The target is ribosomal protein L7Ae from Clostridium, a member of a family of small RNA-binding proteins. The site considered here spans two helical stretches, a loop and a neighboring strand residue.

Target sequence: MNNKFYNFLNITRKSGNVLIGYNKCEDAIKHGKMKLVMMTEDLSQNSKDKFTKYCYDRDITIIRDMDKEELNAYLCSKEIKIIGITDENMSNKLLDLWRTTNN

The starting binder is an antibody Fv: VH: EVQLLESGGGLVQPGGSLRLSCAASGFNIRPYAQSWVRQAPGKGLEWVSAISFSGDETYYADSVKGRFTISRDNSKNTLYLQMNSLRDEDTAVYYCAKGLQAIGPHSLRDWGQGTLVTVSS VL: DIQMTQSPSSLSASVGDRVTITCQASQDIGKYVNWYQQRPGKAPKLLIFEASLLRTGVPSRFSGSGSGTDFTFTISSLQPEDIATYYCQQSDDYPLTFGQGTKLEIK

Modelled complex:
Amino acid sequence: MNNKFYNFLNITRKSGNVLIGYNKCEDAIKHGKMKLVMMTEDLSQNSKDKFTKYCYDRDITIIRDMDKEELNAYLCSKEIKIIGITDENMSNKLLDLWRTTNN
Amino acid sequence: EVQLLESGGGLVQPGGSLRLSCAASGFNIRPYAQSWVRQAPGKGLEWVSAISFSGDETYYADSVKGRFTISRDNSKNTLYLQMNSLRDEDTAVYYCAKGLQAIGPHSLRDWGQGTLVTVSS
Amino acid sequence: DIQMTQSPSSLSASVGDRVTITCQASQDIGKYVNWYQQRPGKAPKLLIFEASLLRTGVPSRFSGSGSGTDFTFTISSLQPEDIATYYCQQSDDYPLTFGQGTKLEIK
Repeated sequence: MNNKFYNFLNITRKSGNVLIGYNKCEDAIKHGKMKLVMMTEDLSQNSKDKFTKYCYDRDITIIRDMDKEELNAYLCSKEIKIIGITDENMSNKLLDLWRTTNN
Repeated sequence: EVQLLESGGGLVQPGGSLRLSCAASGFNIRPYAQSWVRQAPGKGLEWVSAISFSGDETYYADSVKGRFTISRDNSKNTLYLQMNSLRDEDTAVYYCAKGLQAIGPHSLRDWGQGTLVTVSS
Repeated sequence: DIQMTQSPSSLSASVGDRVTITCQASQDIGKYVNWYQQRPGKAPKLLIFEASLLRTGVPSRFSGSGSGTDFTFTISSLQPEDIATYYCQQSDDYPLTFGQGTKLEIK
């Protein structure tokens, strides 16, 4: 478990740079605000395909297959399946820390 | 407009060295993994190397491992391929390409137009 | 390394024909297959990513399907501008690997 990733995710959230949920992420993507989209492994295939295509069309970086239970535990929620990061520098830091988690 | 422009190709003798550059414009390379792909005359596509967004992870095809070094300079928005100990079979058009994933294997969404490397005595 | 076996190596068809190209992976790669079009003298262009997702701006006559080891690329009604070489490529693991290519010609 990578506490550094989730600690920085909470810092990013407190700064107002994390969007949570399908509708907020879709809106931010369409308005050009999104820098990074992260999806849990259990997001429906239709939703995965839709957001993957949105991101490919708009040159937005994607992480898929986040552990749902781990993400929701750190965000104190039960039902989060998709989040988005709107700050470029914070998204880059999260990506660096995510690499460590997957290794 | 997203553009990738390769440079640094040319004629070089076997055993020689060459450094390829890929300058990006219209976007910031920083969040993306990038690859070099080559195509020998009349042949198919062969992936050569990839680098993660930070430069911390690098990957090479077996045919170039130990001879080629991929690197990036995010402040200059540029990807590099240092090619040493060049061989006849390295003759190809070299493309730089990027996907959308910051690390790991990726689709190649955007491509440059390529630069020709000819290795001949 | 994951080998991608693409067939046929060349194909000749008439305008309006349905064209099918297949690609077989040496192991289960999920949906992580991409399809590229390369016109003579040009850089490759991504048409389809993750087996079936059509890049915006690519005509709807192009499609892809499959998962696991067997993948299919289809042109529903061949057009004169579709003369190109087509490649599949897996993006499941390094080294990234391409099929051998399919050269498509129009009769």

Each chain is numbered sequentially, not by an antibody scheme. Binder residues are marked VH or VL, and unmarked residues belong to the target. All structures and outcomes here come from computation, with nothing measured at the bench.

The starting design has no reliable pose, so its contacts are unknown. With VH Q101R in CDR-H3, is binding stronger or weaker?

Prediction: Weaker. The mutant cannot be placed reliably either, so no contacts explain the drop.

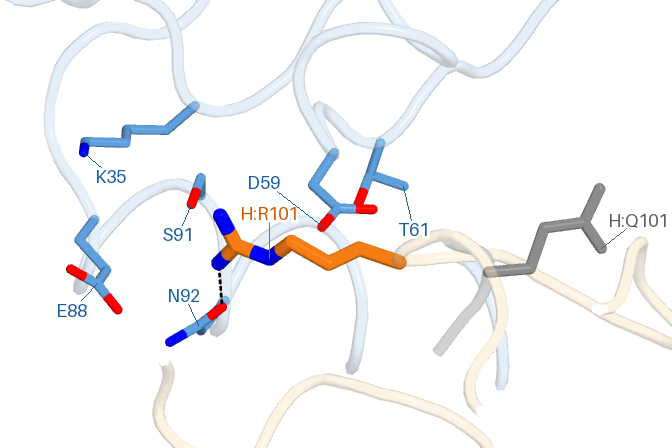
VH Q101R near D59, T61 and E88, with the old binder laid onto the new pose (old side chain gray, new one orange, target residues blue). The close-ups each come from a single predicted structure, whose polar contacts are dashed; only those that persist from model to model count as bonds in the text.

VH R109Y changes another CDR-H3 residue whose partners are unknown. What does it do to binding?

Prediction: It weakens binding. The pose stays uncertain, and the starting design remains the current lead.

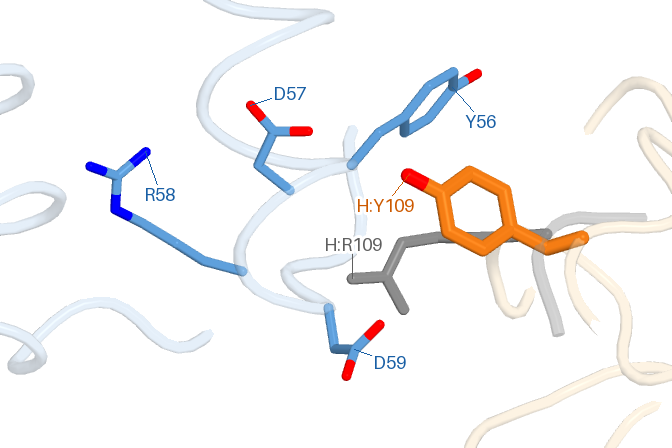
VH R109Y beside Y56, D57 and D59.

VH L100A/R109Y pairs that tyrosine with the shortening of a leucine, also without known contacts. Does this mutant bind less well than the current lead?

Prediction: No, it binds better, and both swaps carry forward. A definite pose emerges, with VH A100 against Y56 and D59, and VH Y109 lying on Y56 and D57 and hydrogen-bonding to the latter. Since the tyrosine alone is unfavorable, the alanine makes the difference, perhaps because leucine is too bulky for the loop to settle.

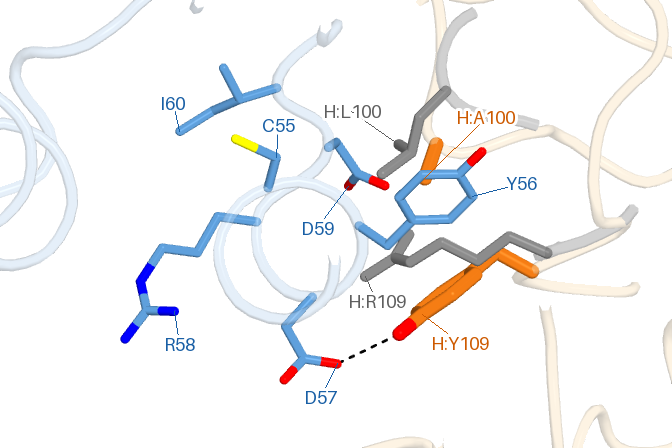
VH L100A/R109Y with Y56, D57 and D59.

In the current lead, VH F53 rests on L95 and VH A100 on Y56 and D59, while VH G99 grazes D59 and VH S107 grazes Y56. Is binding stronger or weaker with VH F53V/G99A/A100T/S107G?

Prediction: Much weaker. The pose becomes uncertain again, and none of the four swaps can be singled out as the cause.

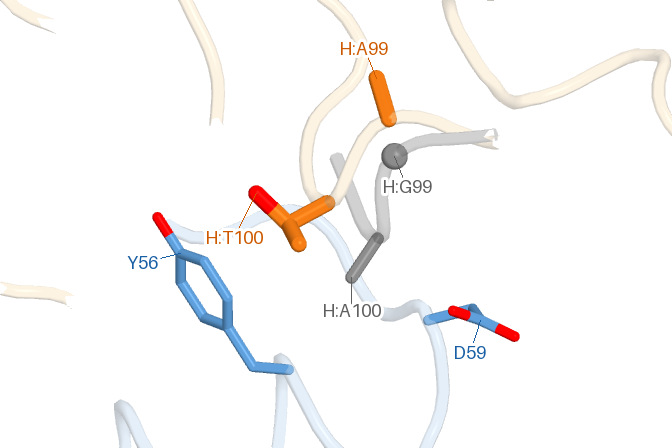
VH G99A/A100T near Y56 and D59, with the mutant laid onto the earlier design's pose.

VH Q101 now sits against Y56 and T61 and hydrogen-bonds to the backbone of I60 and I62. What does VH Q101R do in this setting?

Prediction: It greatly weakens binding, leaving no dependable pose. Glutamine's amide can both donate and accept hydrogen bonds, which suits exposed backbone. Arginine's longer side chain only donates, so it probably cannot reproduce that pairing.

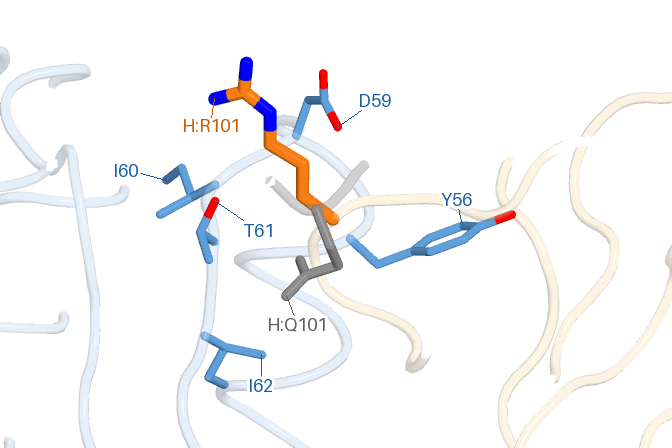
VH Q101R with I60, T61 and I62.

Next door, VH A102 touches T61 and bonds to it through its own backbone. Does the VH A102V mutant bind less well?

Prediction: Yes, far less well. The antibody no longer has a clear placement, suggesting that a branched side chain cannot fit where the loop runs so close to the target.

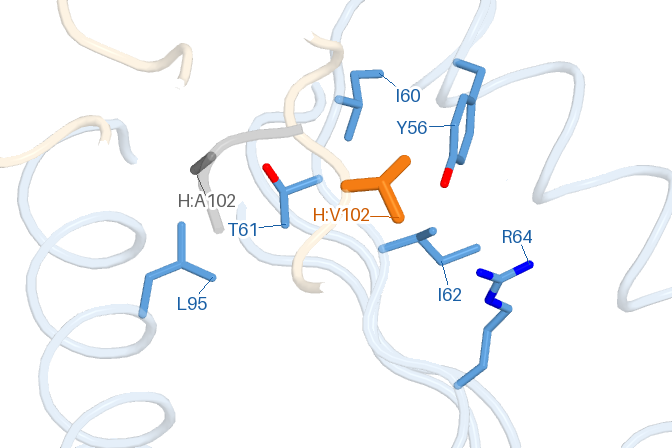
VH A102V near T61 and L95, with the mutant laid onto the earlier design's pose.

VH R30Y/P31R/A102V comes together with VL L54S. Beforehand, VH R30 brushes N92, VH P31 brushes E88, and the backbones of VH A102 and VL L54 bond to T61 and K53, respectively. Stronger or weaker?

Prediction: Much weaker, with no trustworthy pose. The valine is enough to do this alone, so little can be learned about the other swaps.

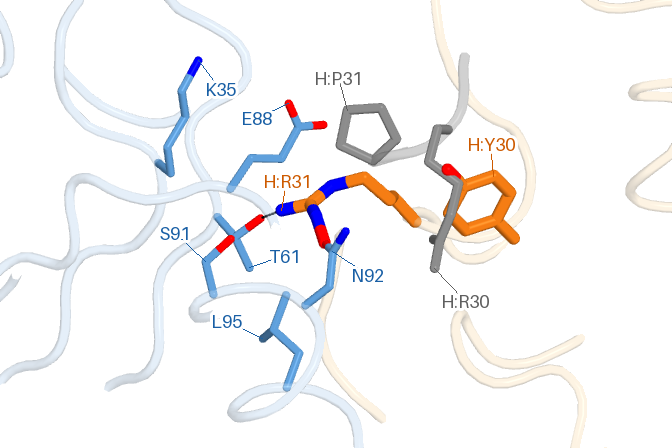
VH R30Y/P31R with E88, S91 and N92.

Another mutant joins VH P31R/S52I/S107T to VL L53F. VH P31 and VH S107 only skim E88 and Y56, VH S52 has no steady partner, and VL L53 rests on D49 and T52. Does binding suffer?

Prediction: No, it improves, and all four swaps are kept. VH R31 hydrogen-bonds to S91 and N92, its neighbor VH Y32 gains a bond to the D59 backbone, and VL F53 extends its packing to K53. VH I52 and VH T107 add no contacts. The arginine's reach and the broader ring are plausible contributors, though this mutant cannot separate them.

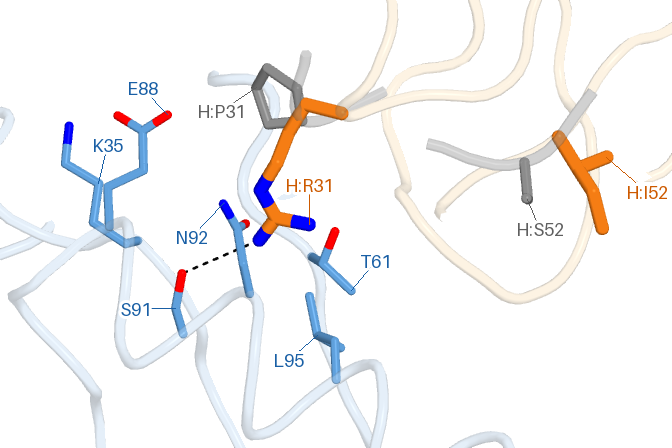
VH P31R/S52I with E88, S91 and N92.

VH R31 now holds S91 and N92, VH F53 lies on L95 and D96, VH G99 has no lasting contact, and VH A100 meets Y56. What does VH R31N/F53W/G99L/A100V do to binding?

Prediction: It weakens binding. VH N31 bonds to E88 instead, VH W53 shifts to R99, VH L99 finds no partner, and VH V100 touches Y56 and D59. Elsewhere, VL E50 meets Y56 and VH Y109 stops packing against D57. Giving up the contacts from S91 to D96 may outweigh the gains.

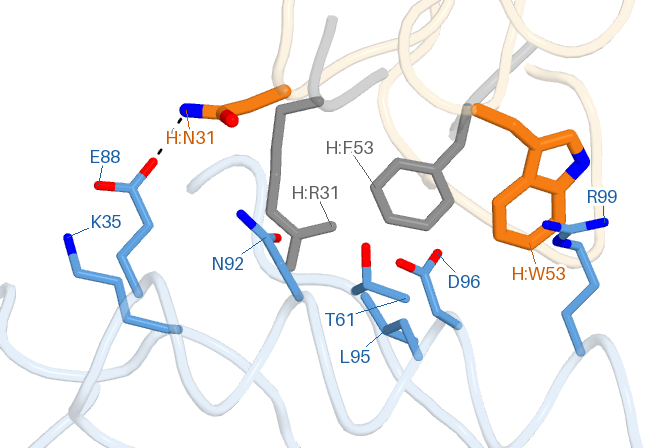
VH R31N/F53W with E88, N92, L95 and R99.

VH S54, in CDR-H2, makes only glancing contact with D96 and R99. Is binding stronger or weaker with VH S54G?

Prediction: Stronger, and this becomes the current lead. The glycine has no steady contact itself, but VH I103 gains packing against I63 and R99, and VL T56 bonds to K53. The salt bridge from VH E57 to R99 is lost, as is VL F49's contact with K53. Glycine's flexibility may let the antibody seat itself more favorably.

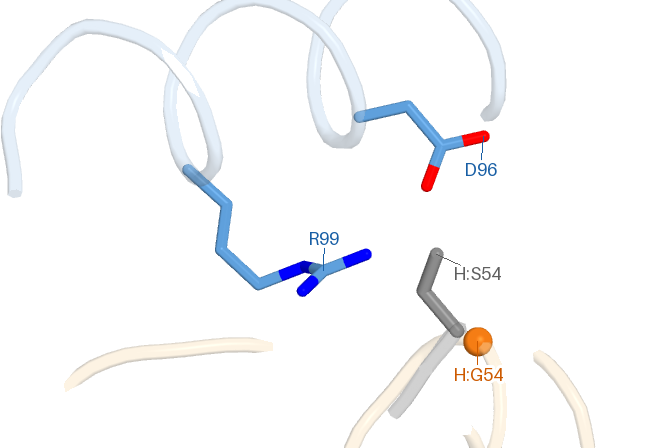
VH S54G beside D96 and R99.

VH I103 now nestles among I63, L95 and R99. What does VH I103Q do to binding?

Prediction: It weakens binding sharply. The glutamine hydrogen-bonds to W98 but gives up that packing. VH Q101 also loses its hold on I60, T61 and I62, bonding to Y56 instead. A polar group in this largely nonpolar patch seems to unseat the neighboring part of CDR-H3.

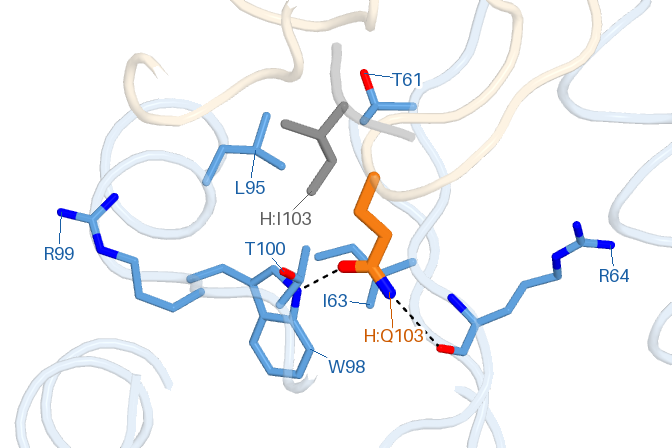
VH I103Q among I63, L95, W98 and R99.

VH R31 touches E88 and bonds to S91, N92 and the K35 backbone, while VH D110 sits near the similarly charged D59. Does VH R31P/D110L bind less well than the current lead?

Prediction: Yes, less well. VH P31 merely skims E88 and N92, and VH L110 has no steady partner. VH E57 regains its bridge to R99, but VH I103 leaves I63. Losing the arginine's bonds probably costs more than easing the repulsion returns.

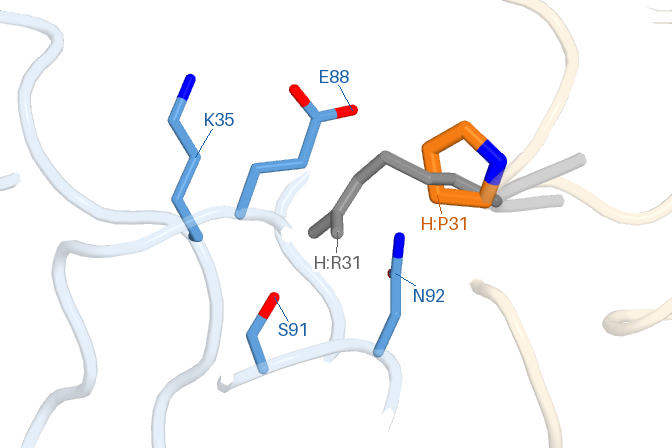
VH R31P with K35, E88, S91 and N92.

VH Y109 leans on Y56 and hydrogen-bonds to D57. Which word fits binding after VH Y109K, stronger or weaker?

Prediction: Stronger, and the swap is kept. The lysine bonds to the backbone of Y56 and D57 and forms a salt bridge with D59. A positive charge appears to suit this cluster of oxygens better than a ring does, consistent with arginine outperforming tyrosine in the starting design.

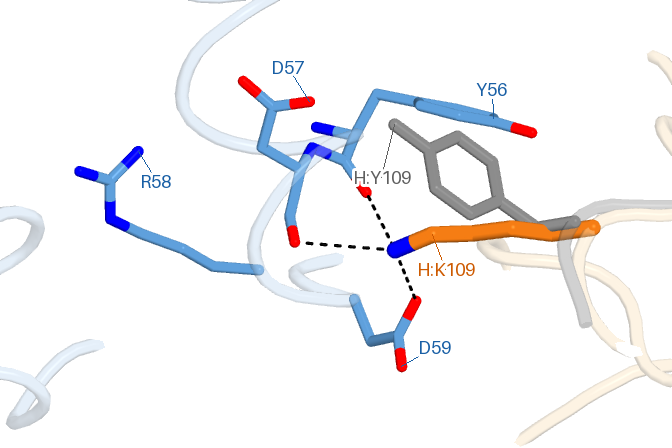
VH Y109K with Y56, D57 and D59.

VL R55, in CDR-L2, lightly touches K53 and D57. What does VL R55Y do to binding?

Prediction: Nothing notable, so the current lead stands. The tyrosine brushes the same residues, and VL E50 picks up contact with Y56. This side chain is probably too peripheral to matter much.

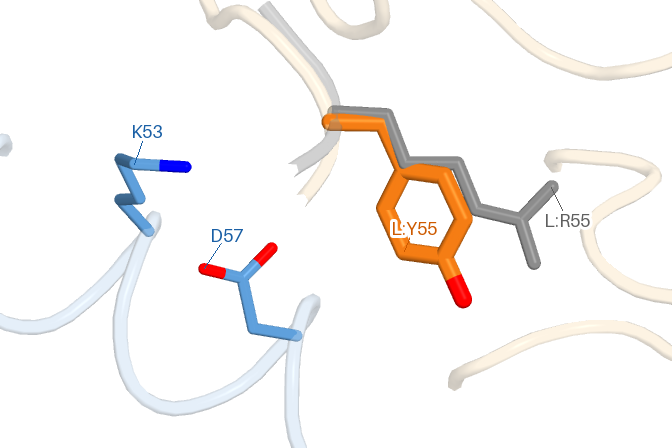
VL R55Y beside K53 and D57.

VH K109 engages Y56, D57 and D59, while VL F53 covers D49, T52 and K53. Does a mutant with VH K109F and VL F53Y bind less well?

Prediction: Yes. VH F109 simply rests on Y56, and VL Y53 gains a hydrogen bond to D49 but loses K53. The lysine's missing bonds are a likely cause, though the VL swap may contribute.

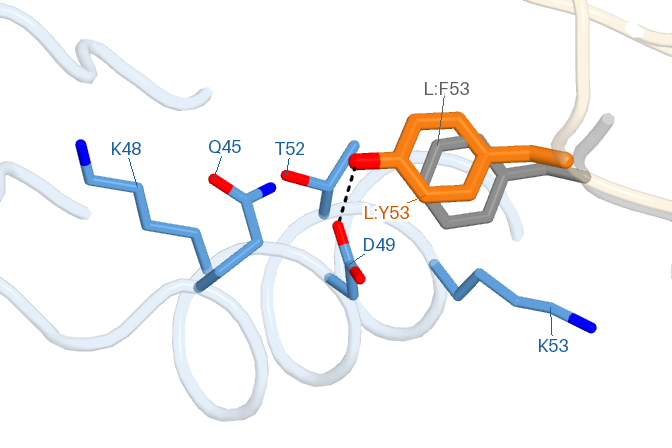
VL F53Y with D49, T52 and K53.

VH F53 lies along N92, L95 and D96, VH I103 meets I63, L95 and R99, and VH A100 and VH T107 both touch Y56. Is binding stronger or weaker with VH F53Y/A100K/I103Q/T107Y?

Prediction: Much weaker. VH Y53 keeps L95 and adds a backbone bond to R99, and VH Y107 stays on Y56. However, VH K100 brings positive charge near R64, VH Q103 hardly reaches W98, and CDR-H3 loses its backbone-mediated bonds to I60, T61 and I62. VH I103Q is damaging alone and could account for much of this.

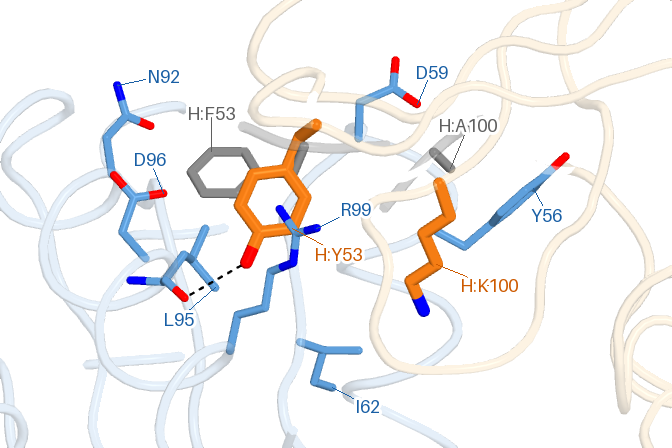
VH F53Y/A100K with Y56, D59, L95 and R99.

VH Y32 rests against D59 and hydrogen-bonds to its backbone. What does VH Y32F, which removes the hydroxyl, do to binding?

Prediction: Binding holds about steady, and the swap is not adopted. The ring still meets D59, so the lost hydrogen bond apparently adds little.

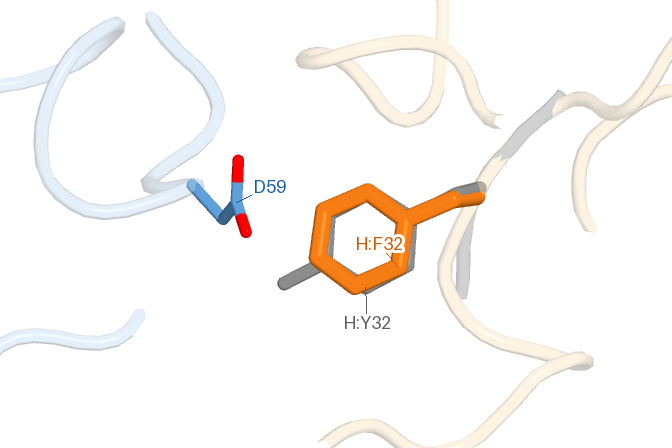
VH Y32F beside D59.

VH G54 just grazes R99, and VH K109 bonds to Y56, D57 and D59. Does VH G54A/K109F bind less well than the current lead?

Prediction: Yes, less well. VH A54 skims D96 and R99 and VH A100 gains contact with D59, but VH F109 again offers only packing on Y56. Both mutants with this phenylalanine fall behind, which points to the loss of the lysine without proving it.

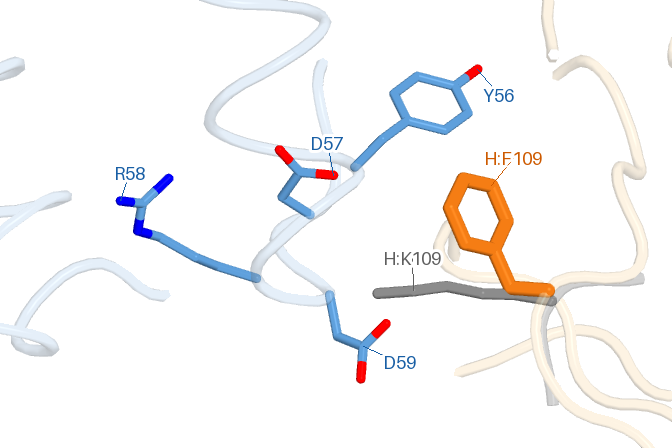
VH K109F with Y56, D57 and D59.

The best design overall carries VH P31R/S52I/S54G/L100A/S107T/R109K and VL L53F, and it is predicted to bind far better than the start, in a well-defined pose.

Its sequence: VH: EVQLLESGGGLVQPGGSLRLSCAASGFNIRRYAQSWVRQAPGKGLEWVSAIIFGGDETYYADSVKGRFTISRDNSKNTLYLQMNSLRDEDTAVYYCAKGAQAIGPHTLKDWGQGTLVTVSS VL: DIQMTQSPSSLSASVGDRVTITCQASQDIGKYVNWYQQRPGKAPKLLIFEASFLRTGVPSRFSGSGSGTDFTFTISSLQPEDIATYYCQQSDDYPLTFGQGTKLEIK

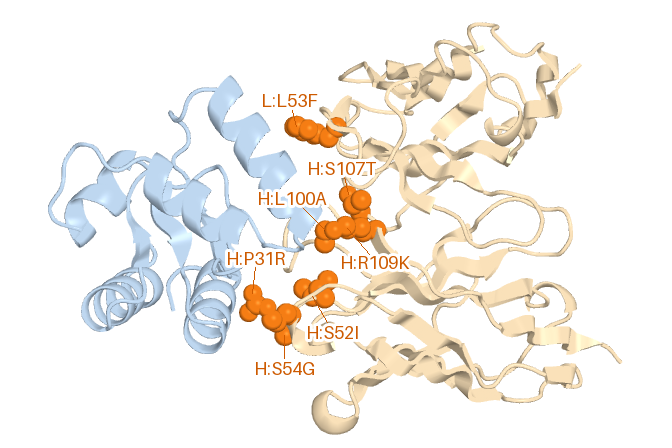
The whole final complex, with the target pale blue, the binder pale orange and side chains that differ from the start as orange spheres.

For this target, the predictions favor a CDR-H3 that fits closely along Y56 to I63. That means small alanines at VH 100 and VH 102, a glutamine at VH 101 to pair with the target's backbone, and a hydrophobic isoleucine at VH 103 against I63 and L95. At VH 109 they favor a lysine, which joins VH K98 in salt-bridging D59.

Around that core, the models prefer glycine at VH 54. With less certainty, because these swaps come in groups, they also favor arginine at VH 31 to reach S91 and N92, and phenylalanines at VH 53 and VL 53 to lie on the helices. The changes to avoid are added bulk at VH 100 to 102, a polar side chain such as glutamine at VH 103, and an aromatic ring in place of the positive charge at VH 109.